Biochemist: How does a nanobody grip a run of loops that mixes greasy side chains with acidic and other polar ones? The target is a pentapeptide repeat-containing protein from Nostoc sphaeroides.

Target: MRPHTAFRLCLYSSQKLQGANLVGALLFEVDLSEADLTGVDLTEAHLEKASLQGATLKGASFDSAELLQTNLSGADLTRADLSFTRLKEAIIFDTKFQDACYNRLTKFSQGFDPVSAGMRWIDID

Starting nanobody: QVQLQESGGGLVQAGGSLRLSCAASGSIGILDLMGWYRQAPGKQREFVAISIGDFISSAGSVKGRFTISRDNAKNTVYLQMNSLEPEDTAVYYCNVFHGRRNYWGQGTQVTVSA

Predicted complex (target, then binder):
């Protein structure tokens, strides 16, 4: 559960594709390159080593998703929800994070700075 | 609950074609994920192709040779496999994601001889 007001703003800025439900889906190693996944709900999805290269993911939810070693190069994550998301070792060359949300439990690759990437902090305490 | 039955596997010479089918029991939504994975002996299961509604994609190693399609009226997903190579030899598994659960078929053997 996400009890903080900033969390509500993040969810409000996220738009889900009608009819698409990938919550908890096993998508490891799948090639979703260049896919239009705008507003899709990938909450708790398993995307380890998947490719989202060049994908449109505006407003998508990755809440609690596993993105270990996921290729996000060139992906557009504008206003995406990355709360509780595990992005360790994700490849993020030329990835757009403007206004994407994250919190203290979001795990980024070593050396990544979400503030410099334009992400919005969500205080969950 | 969903049960999956793969068919269409077999022995084929290099350069040949096969068409795999996977029929799902129960109601599968047009936006439910259907896909194919494969596992060669001694290797980890790997992604082959996926269909989510009208979106389709396949692994780079089979792109241009394998085509996934689905017939939603029959709750069936297909894998058309052309220009088969010995390296495509594996057990092929159907995968369906429905009702927040992942379902797997028992697999169908594809063997490609040189």
């Amino acid at each position: 559960m996400r009890p903080h007001t900033a969390f509500r703003l993040c969810l409000y800025s996220s738009q889900k594709l009608q009819g698409a439900n990938l919550v908890g889906a096993l998508l490891f190693e799948v090639d979703l390159s260049e896919a239009d996944l705008t507003g899709v709900d990938l909450t708790e999805a398993h995307l380890e080593k998947a490719s989202l290269q060049g994908a449109t993911l505006k407003g998508a939810s990755f809440d609690s998703a596993e993105l270990l070693q996921t290729n996000l190069s060139g992906a557009d994550l504008t206003r995406a929800d990355l709360s509780f998301t595990r992005l360790k070792e994700a490849i993020i060359f030329d990835t757009k994070f403007q206004d994407a949300c994250y919190n203290r439990l979001t795990k980024f690759s070593q050396g990544f700075d979400p503030v410099s990437a334009g992400m919005r902090w969500i205080d969950i305490d | 609950q969903v049960q999956l039955q793969e068919s269409g596997g077999g022995l084929v010479q290099a350069g040949g074609s096969l068409r795999l089918s996977c029929a799902a029991s129960g109601s599968i939504g047009i936006l439910d994920l259907m896909g194919w994975y494969r596992q060669a002996p001694g290797k980890q299961r790997e992604f082959v192709a996926i269909s989510i509604g009208d979106f389709i994609s396949s692994a780079g190693s089979v792109k241009g040779r394998f085509t996934i399609s689905r017939d939603n009226a029959k709750n069936t997903v297909y894998l058309q496999m052309n220009s088969l190579e010995p390296e495509d030899t594996a057990v092929y598994y159907c995968n369906v994601f429905h009702g927040r659960r992942n379902y797997w078929g028992q697999g169908t053997q594809v063997t490609v001889s040189a």

Structural biologist: It has to cover the hydrophobic groups without stranding polar ones away from water. Every structure and binding effect here is computed, not measured. Numbering is sequential along each chain, with no antibody scheme, and the template is the best design so far.

Biochemist: Is predicted binding tighter or looser after the nanobody replacements R100E and N102S?

Structural biologist: Tighter, so this mutant becomes the template. The start has no reliable docking position. Now, in CDR3, E100 hydrogen-bonds to target N21 and rests against V23, while S102 grazes target L26. Removing a positive charge may suit this acidic target, but the replacements come together.

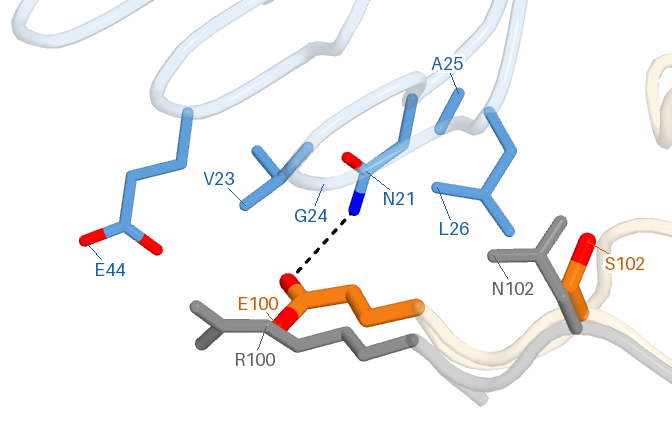
R100E and N102S near target N21, V23 and L26, with old side chains gray, new ones orange and target residues blue. Only one of the repeated predictions is pictured each time, with dashes for its possible hydrogen bonds; the discussion ignores those that don't recur across predictions.

Biochemist: How should F55Y, in CDR2, rank against the template?

Structural biologist: Level in predicted binding, so the template stays. Both rings lie against target L32 and A35. Tyrosine adds a hydrogen bond to the target's S33 backbone, perhaps only repaying the water its hydroxyl gives up.

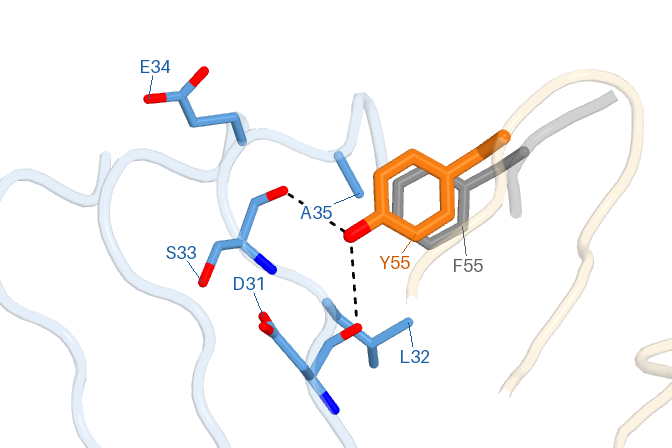
F55Y beside target L32, S33 and A35.

Biochemist: Does S57N compromise binding?

Structural biologist: No, it's a predicted improvement, and we keep it. Serine in this CDR2 position bonds only to the backbone of target D31. The longer asparagine retains that bond, packs against D31 and hydrogen-bonds to its side chain too, a plausible source of the gain.

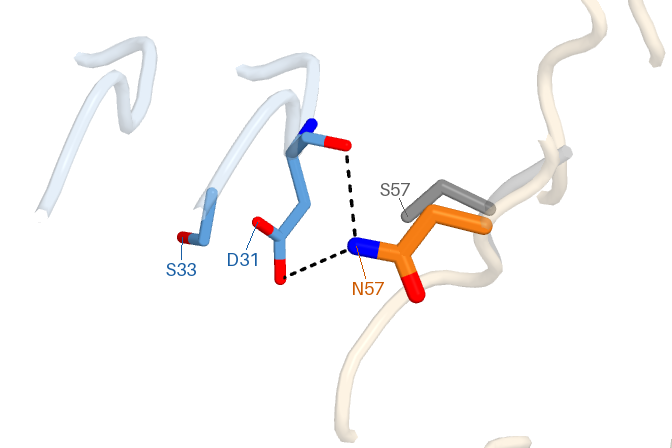
S57N with target D31 and S33.

Biochemist: Does the nanobody bind better with D32S and F55Y together?

Structural biologist: Yes, better in the prediction, and both carry forward. In CDR1, D32 has no stable contact, whereas serine brushes target A20 and L22. Y55 again bonds to the target's S33 backbone, and nanobody I52 gains target L32 and L37. F55Y alone made no difference earlier, which hints at D32S or the combination.

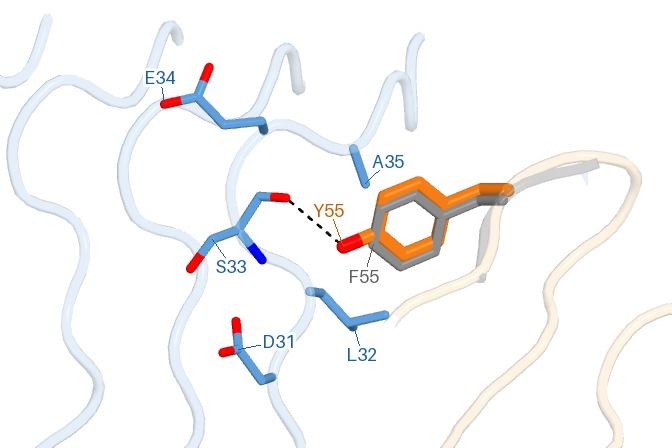
F55Y next to target L32, S33 and A35.

Biochemist: What happens if we go with Y55S and S58Y?

Structural biologist: Predicted binding gets much weaker, and the mutant no longer docks convincingly. Serine probably cannot cover target L32 and A35 as the ring does. Position 58, which only skims target D31 as serine, may also lack room for tyrosine.

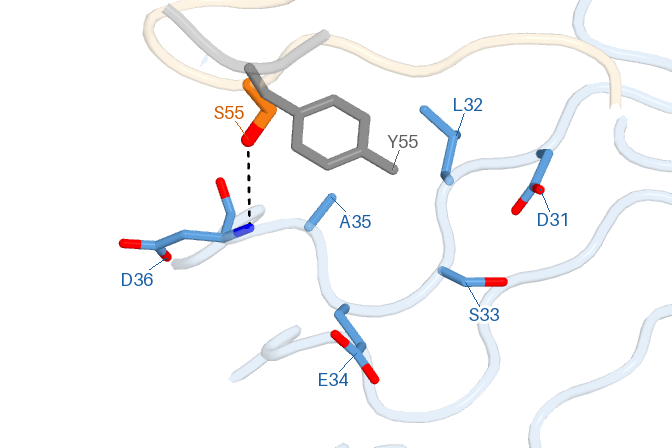
Y55S with target L32, S33 and A35.

Biochemist: Tighter or looser after S32L and N57D?

Structural biologist: Far looser, by prediction, with no trustworthy pose. Aspartate would put a negative charge where N57 bonds to target D31, so repulsion is plausible. Leucine also adds bulk where serine lightly meets target A20 and L22.

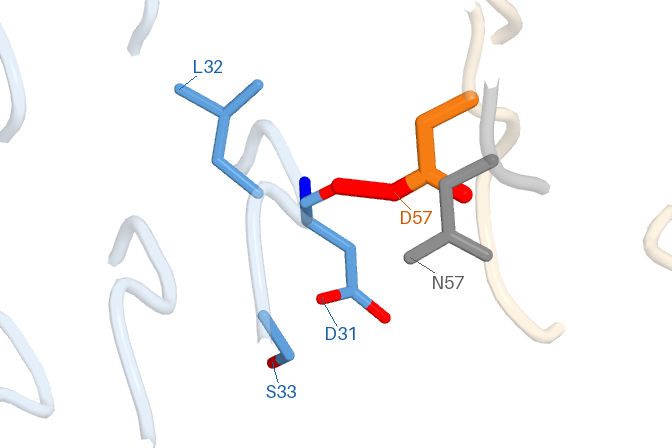
N57D near target D31, L32 and S33.

Biochemist: Where does the mutant with Y55H and S58K rank?

Structural biologist: Far below the template in predicted binding, and its placement is uncertain. Histidine is smaller and more polar than tyrosine, perhaps a poor cover for target L32 and A35. Lysine might be expected to suit nearby target D31, but the pair shows no such benefit.

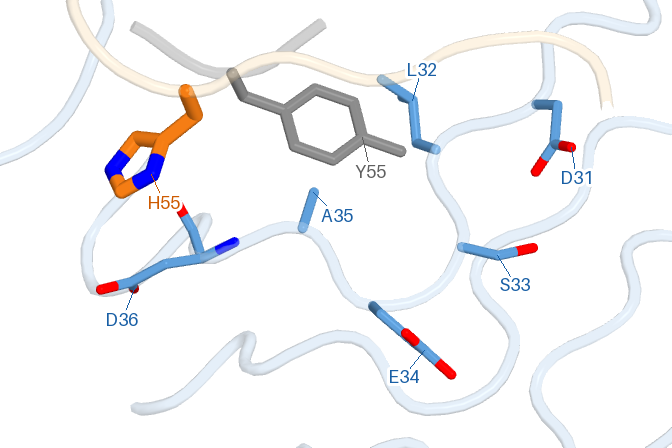
Y55H alongside target D31, L32, S33 and A35.

Biochemist: Do S32T and Y55L compromise binding?

Structural biologist: Yes, severely, in the model. Leucine keeps target A35 but loses L32 and the S33 backbone bond, and nanobody N57 lets go of the target's D31 side chain. Threonine adds only a faint touch on target N21. Greasiness alone seems insufficient at 55.

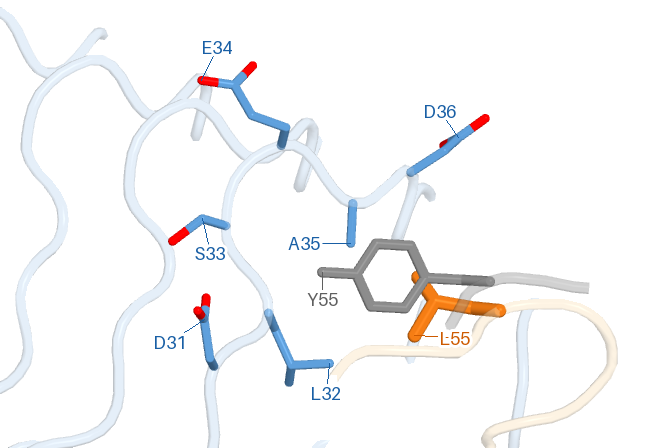
Y55L facing target D31, L32, S33 and A35.

Biochemist: Is binding better with F97W and E100G, both in CDR3?

Structural biologist: No, it's predicted to be worse. F97 lies on target L22, G24 and A25, and tryptophan trades G24 for V23. Glycine gives up E100's packing on target V23 and may loosen the loop. Either could be responsible.

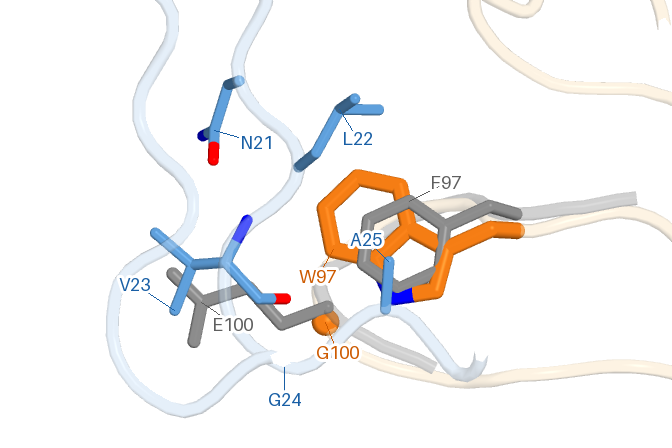
F97W and E100G by target L22, V23, G24 and A25.

Biochemist: What happens with E100R and S102N, restoring the original residues?

Structural biologist: Modelled binding gets much weaker. The contacts don't explain it: arginine still rests on target V23, and asparagine goes beyond serine's light touch, packing on target A25 and L26 and bonding to the G24 and L26 backbone. Charge may matter, but that is inference.

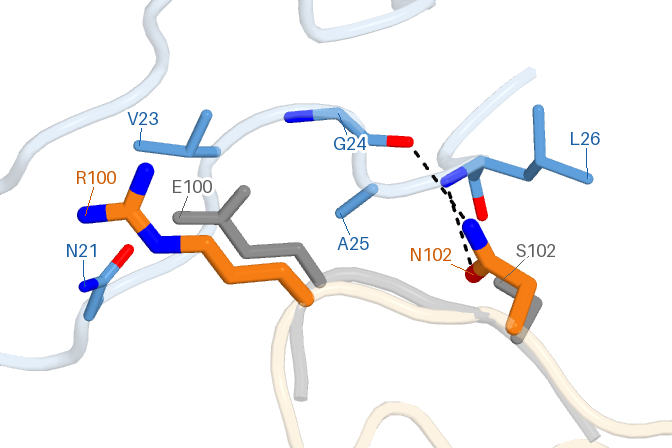
E100R and S102N around target V23, G24, A25 and L26.

Biochemist: Tighter or looser with Y55F and F97D?

Structural biologist: The prediction is looser. F55 keeps target L32 and A35 but cannot bond to the S33 backbone. D97 retains only target A25 and brings a charge to a nonpolar patch, which may be costly.

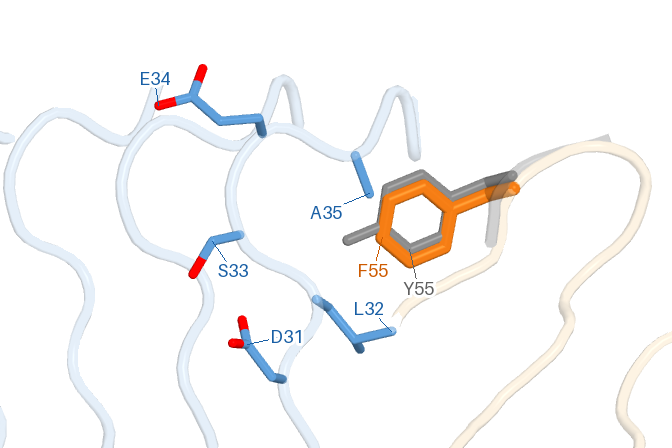
Y55F against target L32, S33 and A35.

Biochemist: How should N57H be ranked?

Structural biologist: Far below the template, computationally, with no dependable binding position. This lone replacement shows how selective 57 is. A rigid imidazole probably cannot reproduce the amide's bonds to the backbone and side chain of target D31.

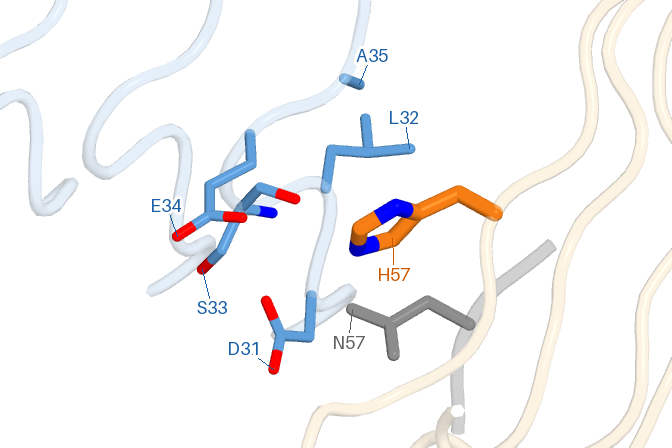
N57H near target D31, L32 and S33.

Biochemist: Do L33I and F97M compromise binding?

Structural biologist: Yes, the predicted loss is large. In CDR1, isoleucine meets target L22 and L27 just as leucine does. Methionine keeps A25 but drops L22 and G24 on the target, and nanobody I52 loses target L32 and L37. Neither replacement can be singled out.

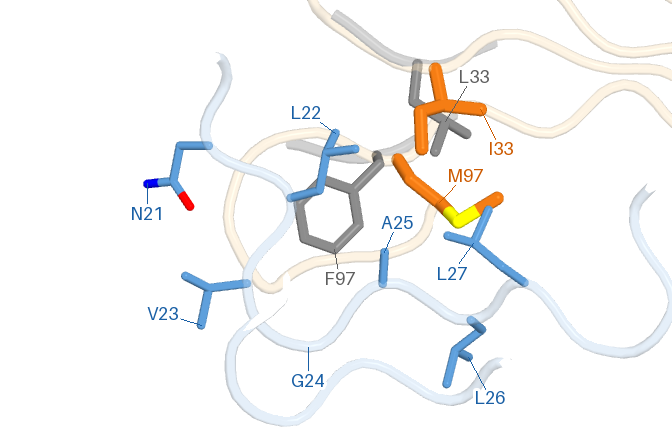
L33I and F97M among target L22, G24, A25 and L27.

Biochemist: Does the nanobody bind better with S32T and E100A?

Structural biologist: No, worse in the calculation. Threonine grazes target A20 but no longer L22, and alanine scarcely reaches target V23. Glutamate's length or charge may be missed, though threonine could contribute.

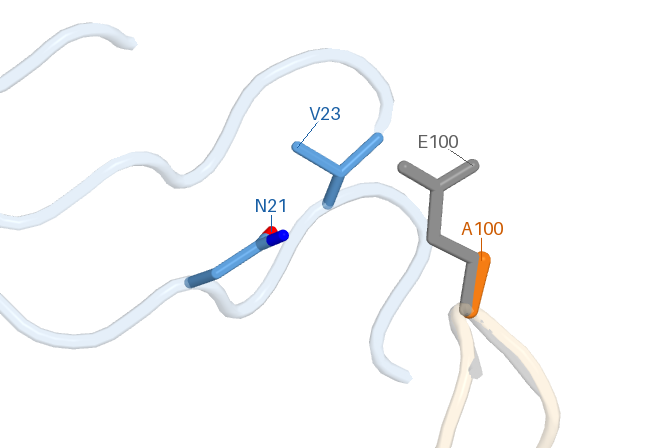
E100A with target N21 and V23.

Biochemist: What happens if we go with Y55V alone?

Structural biologist: Binding is expected to get much weaker. Valine only brushes target A35 and D36, losing L32 and the S33 backbone bond. Nanobody I50 also leaves target L32, and N57 loses the target's D31 side chain, suggesting that the ring helps position its CDR2 neighbors.

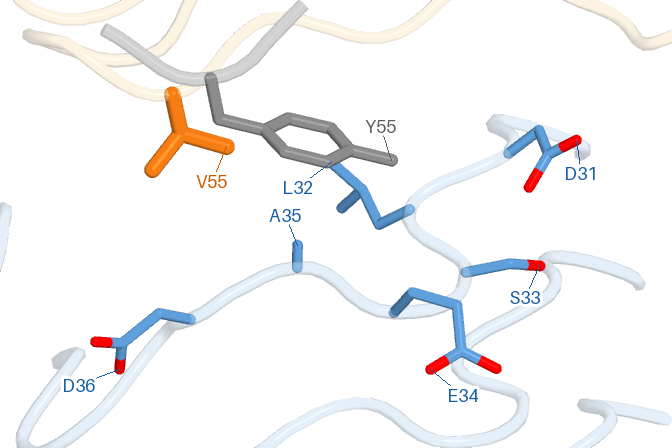
Y55V beside target L32, A35 and D36.

Biochemist: Tighter or looser after L33F and S58P?

Structural biologist: Much looser, as modelled, and no credible pose emerges. Phenylalanine may crowd target L22 and L27, where leucine fits. Proline, replacing a serine at the edge of target D31, could distort the backbone next to nanobody N57.

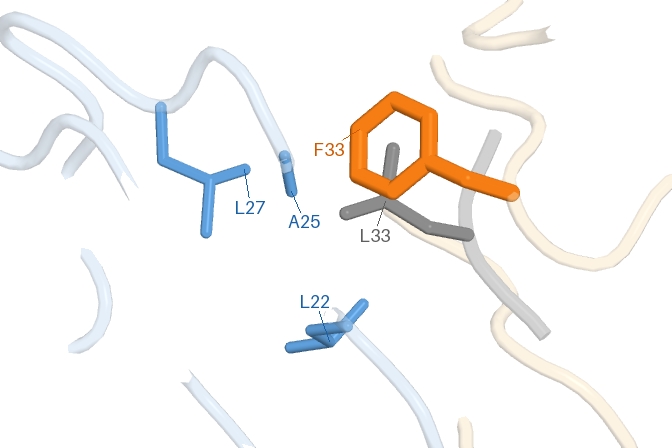
L33F near target L22, A25 and L27.

Biochemist: Where do I28T and F97A rank?

Structural biologist: Above the template in predicted binding, so both are kept. Position 28, in CDR1, makes no lasting contact either way. Alanine keeps only target A25, but nanobody framework residues engage: Y37 packs on target F28 and bonds to its backbone, and F47 gains target E29. A small side chain may let the framework settle closer, although some weaker mutants show these contacts too, and I28T may contribute.

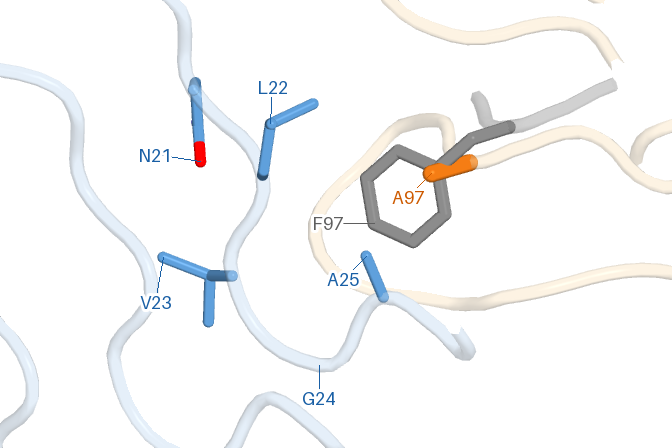
F97A with target L22, G24 and A25.

Biochemist: Which design is best overall?

Structural biologist: That last mutant, carrying I28T, D32S, F55Y, S57N, F97A, R100E and N102S. It has a confidently modelled interface and is predicted to bind far better than the start.

Final nanobody: QVQLQESGGGLVQAGGSLRLSCAASGSTGILSLMGWYRQAPGKQREFVAISIGDYINSAGSVKGRFTISRDNAKNTVYLQMNSLEPEDTAVYYCNVAHGERSYWGQGTQVTVSA

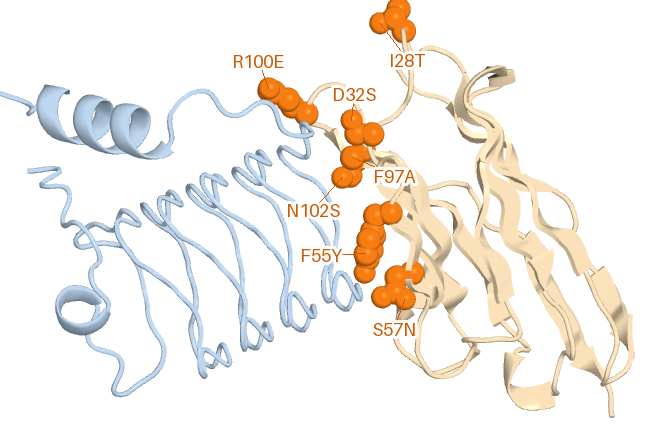
The final complex, with the target pale blue, the nanobody pale orange and side chains differing from the start as orange spheres.

Biochemist: So what does this target want from a binder?

Structural biologist: The predictions favor hydrophobic cover edged with hydrogen bonds. In CDR2, that means an aromatic ring at 55, with tyrosine covering target L32 and A35 and bonding to the S33 backbone, and asparagine at 57 for target D31. Nanobody L33, I50 and I52 supply aliphatic packing across target L22, L27, V30 and L32, while framework Y37, F47 and W104 lay aromatic surfaces along target L26 and F28 through D31.

Less certainly, since they arrive in pairs, the predictions favor serine at 32, alanine at 97 against target A25, glutamate at 100 against V23, and serine at 102, which in the final model bonds to the target's G24 and L26 backbone. They disfavor valine at 55, histidine at 57, and arginine at 100 together with asparagine at 102. Paired results also caution against other small or aliphatic residues at 55, an acid facing target D31, and shortening nanobody E100.